# A nanobody against class I lysyl-tRNA synthetase, substitution by substitution

The starting design was a nanobody (VHH) modelled against a largely helical surface of a class I lysyl-tRNA synthetase from Paenibacillus, possibly just one domain of that protein. Every structure and binding outcome here was computed, and none was measured.

Target sequence: MLLMKNEAFPAATVKEIKIAKEYLKQYKDRKKKLELFEQNPPANDMQKHVQQSLLRFTSLIERAVEQIADENIRAVVTFRYIQGHTRAATILKFSGWNYCDKTIDRKLDEGVVSVANTLLYLE

Starting nanobody: QVQLVETGGGLVQPGGSLRLSCAASGFTFSNRHMGWARQVPGKGLEWVSYITQFGYIDYQDSVKGRFTISRDNAKSTVYLQMNSLKPEDTAVYYCATSSSPLGSLSQVDSWGQGTQVTVSS

Here is the predicted structure of the unmutated complex.
Amino acid sequence: MLLMKNEAFPAATVKEIKIAKEYLKQYKDRKKKLELFEQNPPANDMQKHVQQSLLRFTSLIERAVEQIADENIRAVVTFRYIQGHTRAATILKFSGWNYCDKTIDRKLDEGVVSVANTLLYLE
Amino acid sequence: QVQLVETGGGLVQPGGSLRLSCAASGFTFSNRHMGWARQVPGKGLEWVSYITQFGYIDYQDSVKGRFTISRDNAKSTVYLQMNSLKPEDTAVYYCATSSSPLGSLSQVDSWGQGTQVTVSS
Repeated sequence: MLLMKNEAFPAATVKEIKIAKEYLKQYKDRKKKLELFEQNPPANDMQKHVQQSLLRFTSLIERAVEQIADENIRAVVTFRYIQGHTRAATILKFSGWNYCDKTIDRKLDEGVVSVANTLLYLE
Repeated sequence: QVQLVETGGGLVQPGGSLRLSCAASGFTFSNRHMGWARQVPGKGLEWVSYITQFGYIDYQDSVKGRFTISRDNAKSTVYLQMNSLKPEDTAVYYCATSSSPLGSLSQVDSWGQGTQVTVSS
């Protein structure tokens, strides 16, 4: 029913949210690979294509996370997925904000939905 | 203009295999999500599988373990290897493309003309 709302953009489906979550989980490893090319520039066309794909991927994820409207959700998502900390480390980090594990999971889920909705229309 | 041309359909016995190909032109293939949907007789259009430009792959539950999607960016072609075919897989199979990073049926930019797959004893 989210796709039937009177909004400018349709909401992401369950499948699209799943894809967005997988992209968030892969962000740190792909960012590390991109950083290797900053130290060791591409030597051939194949490596240039890999670099371009990594840049496009990391840029899309970074831009989508920046669009999360709620500052607290954005902070939790950033720590978990952009900085690449474990769920356990994230719970520990935000326990000082009086967030229990269920609250952290809810904020992460809301953030993934926000990222998915943004990714529907980014290029 | 975007063109998607499916080949490889046909008639096959239950338990058999087919390999569908979709040749693409008119866009930068490596920047596109590619997928397969099917129109089952008497039912609506349903997605089958997709492969995003970033390498994420997913399948409809009913085809997992039997179907394999792949892409060859150098040939601008996406494939669907269909093994252990069942009568329920009988459909017109359509190739689809999307510029959306998430690759879903709601975001399809272009469709092919379709290729008939018939699984019958």

Numbering runs sequentially along each chain and follows no antibody scheme.

The binder sat mainly on two loops. In CDR2, Phe54 lay against target Tyr23, Arg56, Phe57 and Leu60, while Tyr50 and Tyr56 touched target Ile19. Binder Thr52 and Gln53 hydrogen-bonded to target Tyr23 and Arg56, respectively. In CDR3, Pro101 and Leu102 covered a mostly nonpolar patch around target Leu119, and Ser104 and Ser106 hydrogen-bonded to target Glu16.

A script chose the substitutions, and each candidate was built on the running best and compared with it.

## R32Y and Q107R

For R32Y with Q107R, the model expected binding to rise. Binder Gln107 had only grazed target Leu120 and Tyr121, whereas the longer, positive arginine rested on Leu120 and formed a salt bridge with target Glu16. Binder position 32 made no lasting contact either way, so Arg107 was the likelier, though unproven, contributor. Both substitutions were carried forward.

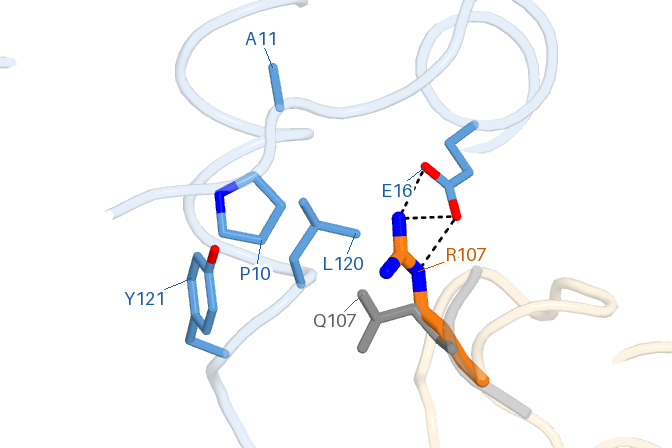
Q107R near target Glu16, Leu120 and Tyr121, with the old side chain gray, the new one orange and target residues blue. In every panel, a dashed line is a polar contact in that particular model; some don't hold up in repeat predictions, and the text doesn't count them.

## S99G and R107G

Modelling suggested that, with S99G and R107G, the binder lost affinity. Glycine at 107 gave up the contacts with target Glu16 and Leu120. Binder position 99 had none to lose, although added glycines may also have loosened CDR3.

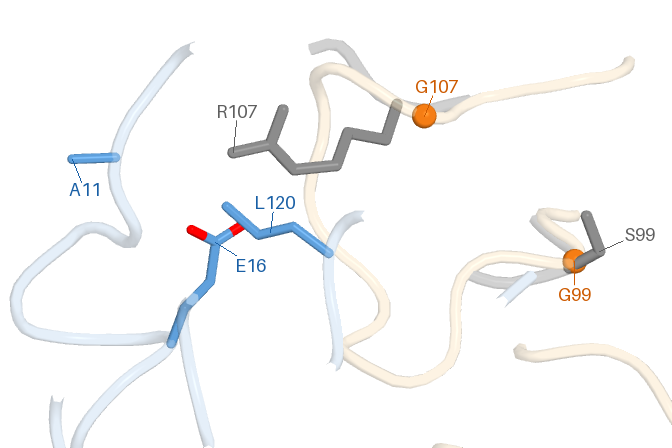
R107G and S99G with target Ala11, Glu16 and Leu120.

## Q53S and R107Q

The prediction for Q53S with R107Q was that binding went sharply down. The model could not place this candidate reliably. Serine may have been too short to keep Gln53's hydrogen bond to target Arg56, and glutamine lacked the charge that had paired Arg107 with target Glu16.

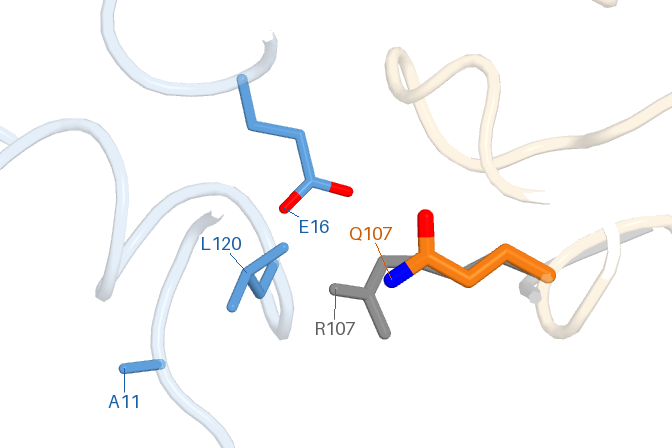
R107Q laid onto the earlier pose, beside target Ala11, Glu16 and Leu120.

## L102I and R107S

For the L102I and R107S candidate, expected binding was weaker than the running best's. No dependable pose emerged. Binder Leu102 had nestled among target Ile19, Ala20, Ala116, Leu119 and their neighbours, where isoleucine, which branches nearer the backbone, may have fitted less well. Losing Arg107's salt bridge was an equally plausible cause.

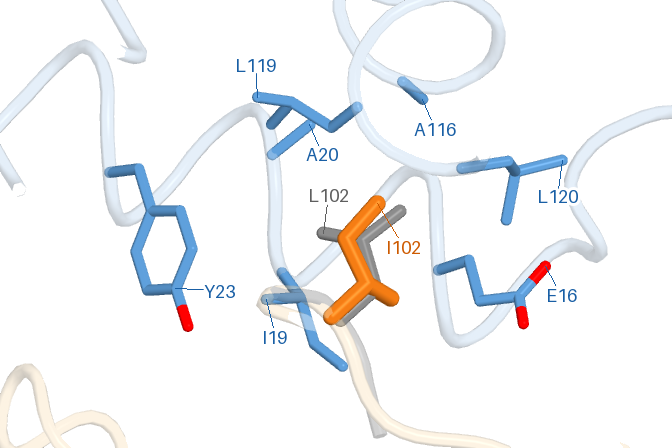
L102I among target Ile19, Ala20, Ala116 and Leu119.

## Q53D and Y56W

Binding was next computed for Q53D with Y56W, and the result was a large loss. Aspartate might have been thought to suit target Arg56, while tryptophan may have been too bulky where Tyr56 had met target Ile19 and Glu22. Without a trustworthy pose, the cause remained open.

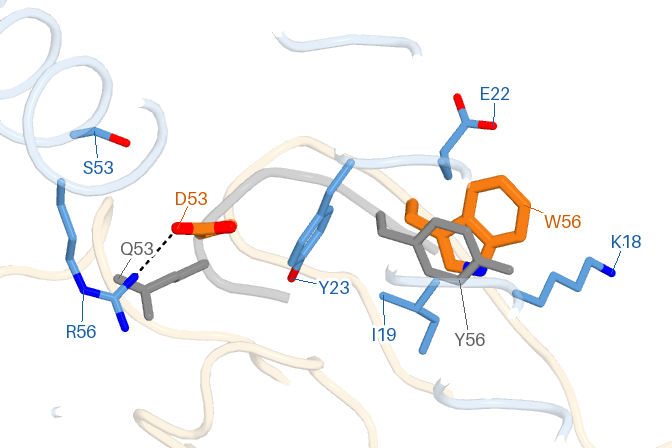
Y56W and Q53D with target Ile19, Glu22, Tyr23 and Arg56.

## T52P and P101L

The binder with T52P and P101L was predicted to bind far less avidly than the running best. Its placement was uncertain. Proline at 52 removed the hydroxyl available to target Tyr23, and leucine at 101 replaced a rigid ring that had lain against target Leu60. Because proline restricts the backbone, either substitution could have reshaped its loop.

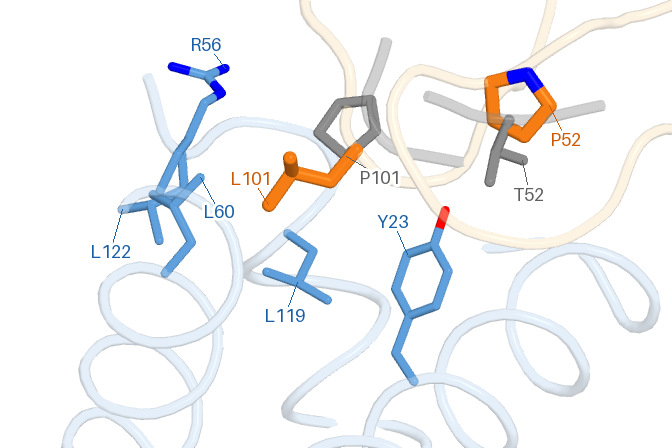
P101L and T52P with target Tyr23, Leu60 and Leu119.

## N31D and P101G

For N31D with P101G, the model expected binding to fall steeply. It found no convincing arrangement. Binder Asn31 had touched target Arg56, so a negative charge there seemed reasonable. Glycine's flexibility and the loss of Pro101's contact with target Leu60 offered a readier explanation, though the effects were not separated.

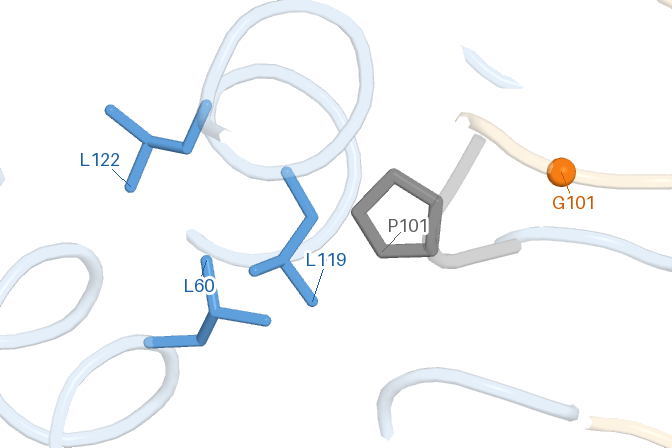
P101G laid onto the earlier pose, near target Leu60, Leu119 and Leu122.

## F54I and L102F

Modelling suggested that F54I with L102F cost the binder much of its affinity. The pose was unresolved. Isoleucine removed the flat ring that had met target Tyr23 and Phe57, while phenylalanine may have overfilled the space around binder position 102. Staying hydrophobic at both sites was apparently insufficient.

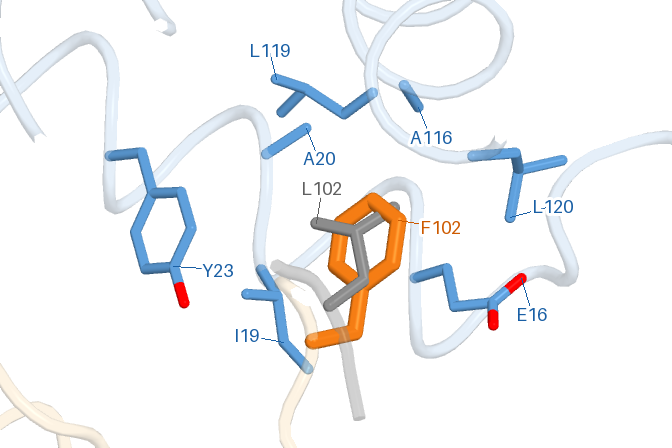
L102F among target Ile19, Ala20, Tyr23 and Leu119.

## F54W and L102I

The computed call for F54W with L102I was that binding went down. Binder Trp54 kept phenylalanine's contacts and added hydrogen bonding to target Ser53. Ile102, however, no longer reached target Ala116 or Leu120, and binder Arg107 lost its salt bridge. The disturbance in CDR3 may have outweighed the additions in CDR2.

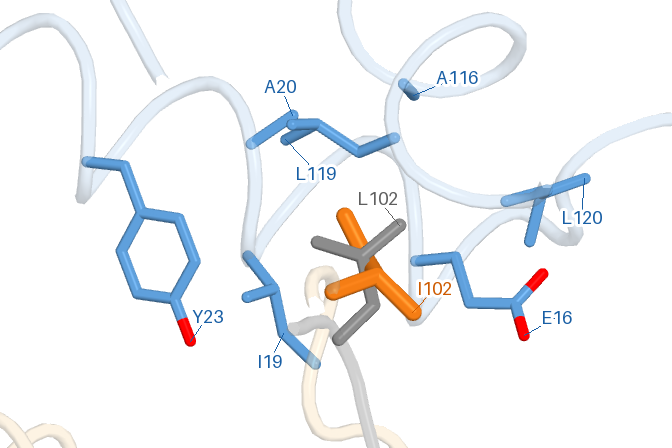
L102I with target Tyr23, Ala116, Leu119 and Leu120.

## H33A and Y50R

For H33A with Y50R, expected binding was stronger than the running best's. Local contacts did not explain it: Ala33 lost histidine's faint touch on target Tyr23, and Arg50 only brushed target Lys15 and Ile19, where tyrosine had rested on Ile19.

The whole binder shifted, however. Its Arg107 gained a hydrogen bond to the backbone of target Leu120 and a salt bridge with target Glu123, perhaps offsetting the loss of Gln53's hydrogen bond and some of Leu102's packing. Both substitutions joined the running best.

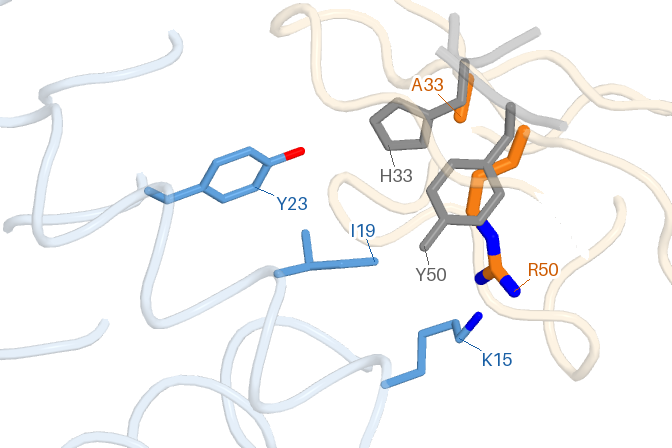
Y50R and H33A with target Lys15, Ile19 and Tyr23.

## Y56N and L102D

Binding was modelled for Y56N with L102D, and the result was a large loss. No reliable complex formed in the model. Aspartate at 102 would have put a charge among target leucines and near negative Glu16, which was probably costly. Asparagine at 56 also removed the ring covering target Ile19 and Glu22.

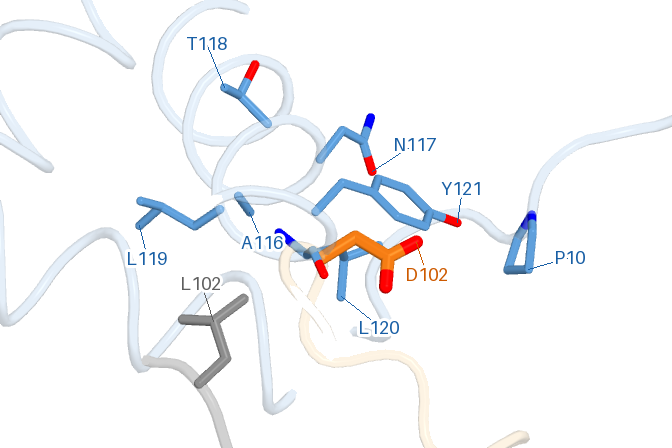
L102D laid onto the earlier pose, near target Ala116, Leu119 and Leu120.

## Y56F and S100N

The binder with Y56F and S100N was predicted to bind more avidly than the running best. Ser100 had made no stable contact, but Asn100 hydrogen-bonded to the backbone of target Leu119, Leu120 and Leu122. An amide suits such a site, where a helix ends and leaves backbone groups available.

Binder Phe56, lacking tyrosine's hydroxyl, kept target Glu22 and traded Ile19 for Tyr23. Elsewhere, binder Arg50 gained a salt bridge with target Glu16, and the Tyr59 backbone bonded to target Lys15. Neither substitution could be credited alone, and both were kept.

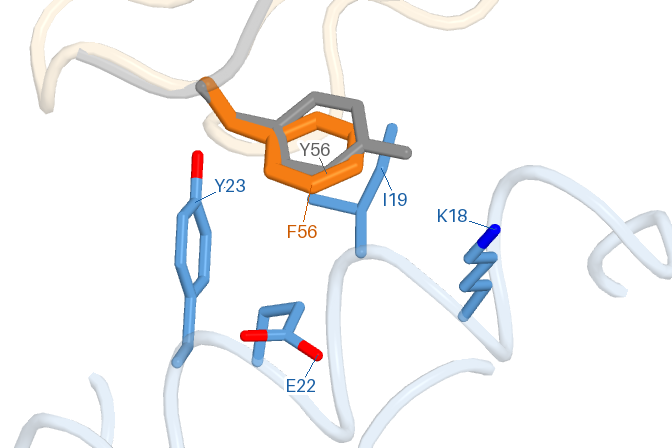
Y56F beside target Ile19, Glu22 and Tyr23.

## P101I and L102W

For P101I with L102W, the model expected binding to fall sharply. Ile101 lost proline's contact with target Leu122, and Trp102 lost leucine's contacts with target Ala20 and Ala116, suggesting that the large ring could not settle as deeply. Binder Arg107 replaced Arg50 as the partner of target Glu16, leaving Arg50 near the like charge of target Lys15.

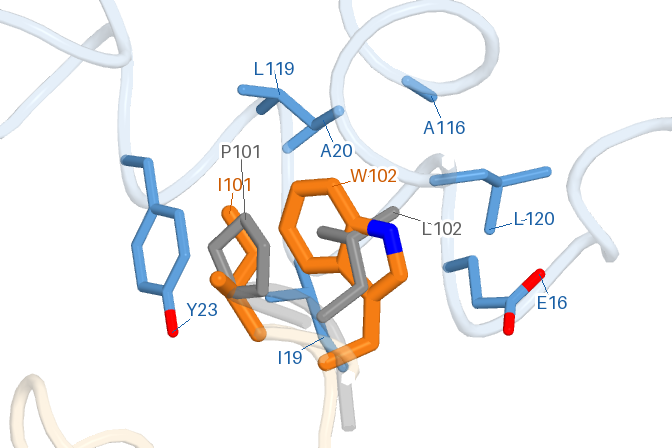
L102W and P101I with target Ile19, Ala20, Ala116 and Leu119.

## D58Y and L105R

Modelling suggested that, with D58Y and L105R, the binder lost a great deal of affinity. Tyr58 touched target Ile19 but gave up aspartate's salt bridge with target Lys15. Arg105 paired with target Glu16, which leucine had scarcely reached, yet binder Arg50 lost that same pairing. The new bridge thus seemed only to replace an existing one.

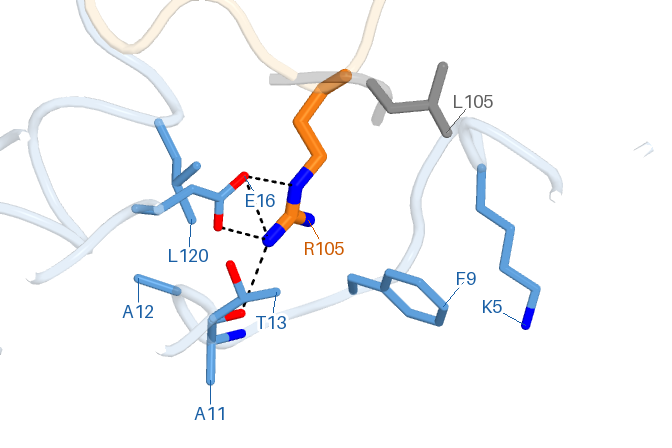
L105R near target Phe9, Thr13 and Glu16.

## R50N and S104K

The prediction for R50N with S104K was that binding went far down. Both original residues had held target Glu16, Arg50 by a salt bridge and Ser104 by a hydrogen bond. Asn50 made no persistent contact, and Lys104 only skimmed the glutamate. A complementary charge apparently helped little without the geometry to use it.

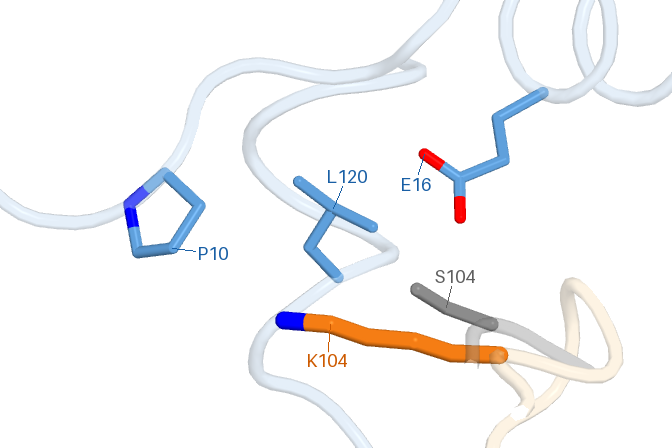
S104K with target Pro10, Glu16 and Leu120.

## F56L and N100L

For F56L with N100L, expected binding was much weaker than the running best's. The model settled on no clear pose. Leucine's side chain could not reproduce Asn100's hydrogen bonds to the target backbone, and at binder position 56 it probably covered target Glu22 and Tyr23 less well than a ring.

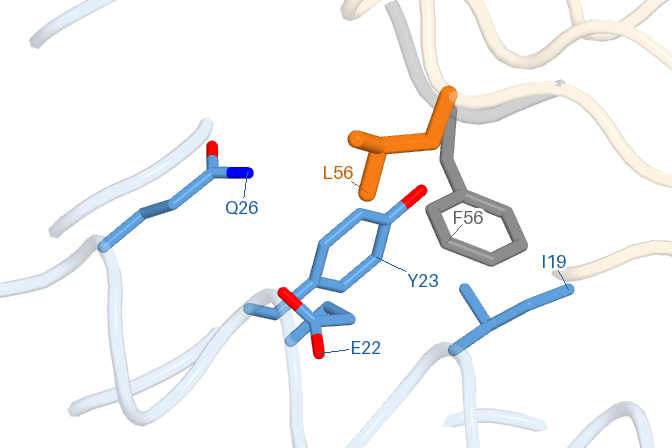
F56L laid onto the earlier pose, beside target Ile19, Glu22 and Tyr23.

## F54D and Y59D

Binding was computed for F54D with Y59D, and the result was a heavy loss. Asp54 formed a salt bridge with target Arg30 but abandoned target Tyr23, Arg56 and Leu60, probably a poor exchange for broad aromatic packing. Asp59 preserved the backbone hydrogen bond to target Lys15, although binder Asp58 lost its salt bridge there.

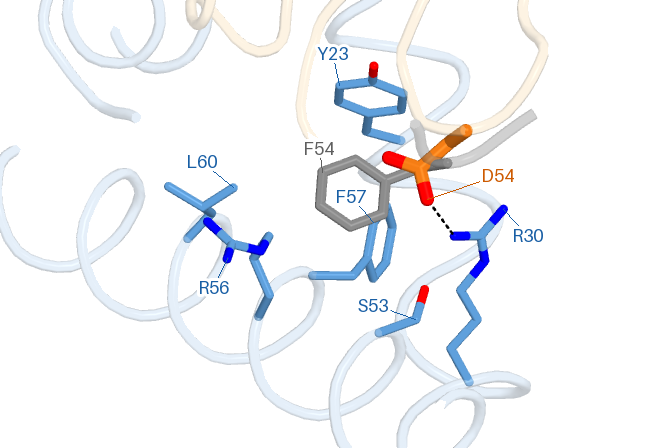
F54D among target Tyr23, Arg30, Phe57 and Leu60.

## L102V and R107K

The binder with L102V and R107K was expected to bind far less avidly than the running best. Although both substitutions were conservative, the pose changed: Val102 left leucine's patch and merely grazed target Gln67, while Lys107 lost arginine's bond to target Leu120 and lay loosely by target Glu7, Ala8 and Phe9. The shorter side chains may have been unable to secure the earlier arrangement.

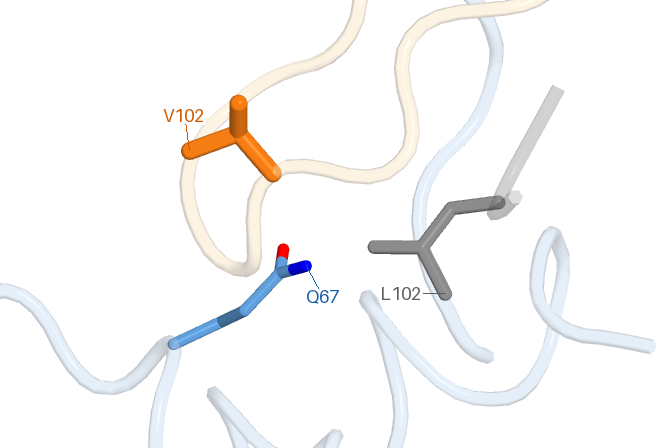
L102V near target Gln67, with the old binder laid onto the new pose.

## The resulting design

The overall best was the candidate that added Y56F and S100N to R32Y, Q107R, H33A and Y50R. It was predicted to bind far better than the start, with a confidently modelled interface.

Final nanobody: QVQLVETGGGLVQPGGSLRLSCAASGFTFSNYAMGWARQVPGKGLEWVSRITQFGFIDYQDSVKGRFTISRDNAKSTVYLQMNSLKPEDTAVYYCATSSNPLGSLSRVDSWGQGTQVTVSS

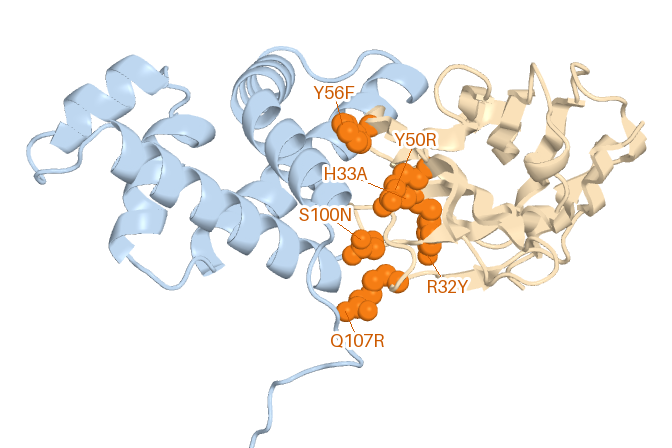
The whole final complex, with the target pale blue, the binder pale orange and side chains that differ from the start as orange spheres.

## What this target wants from a binder

Substitutions came in pairs, so preferences at single positions remain inferences. The predictions favored a closely fitted nonpolar centre: binder Phe54 against target Tyr23, Phe57 and Leu60, rigid Pro101 against target Leu60 and Leu119, and Leu102 between target Ile19, Ala20, Ala116 and Leu120. A phenyl ring at binder position 56 covered target Glu22 and Tyr23.

Around that centre, they favored well-placed polar groups. Binder Arg50 and Ser104 engaged target Glu16, acidic Asp58 and Asp61 paired with target Lys15, and Thr52 bonded to target Tyr23. Binder Asn100 and Arg107 hydrogen-bonded to the target backbone around Leu120.

The predictions disfavored every candidate that replaced binder Phe54, Pro101, Leu102 or Arg107, even with similar chemistry. They also argued against adding a salt bridge at the expense of existing packing or established charge pairs.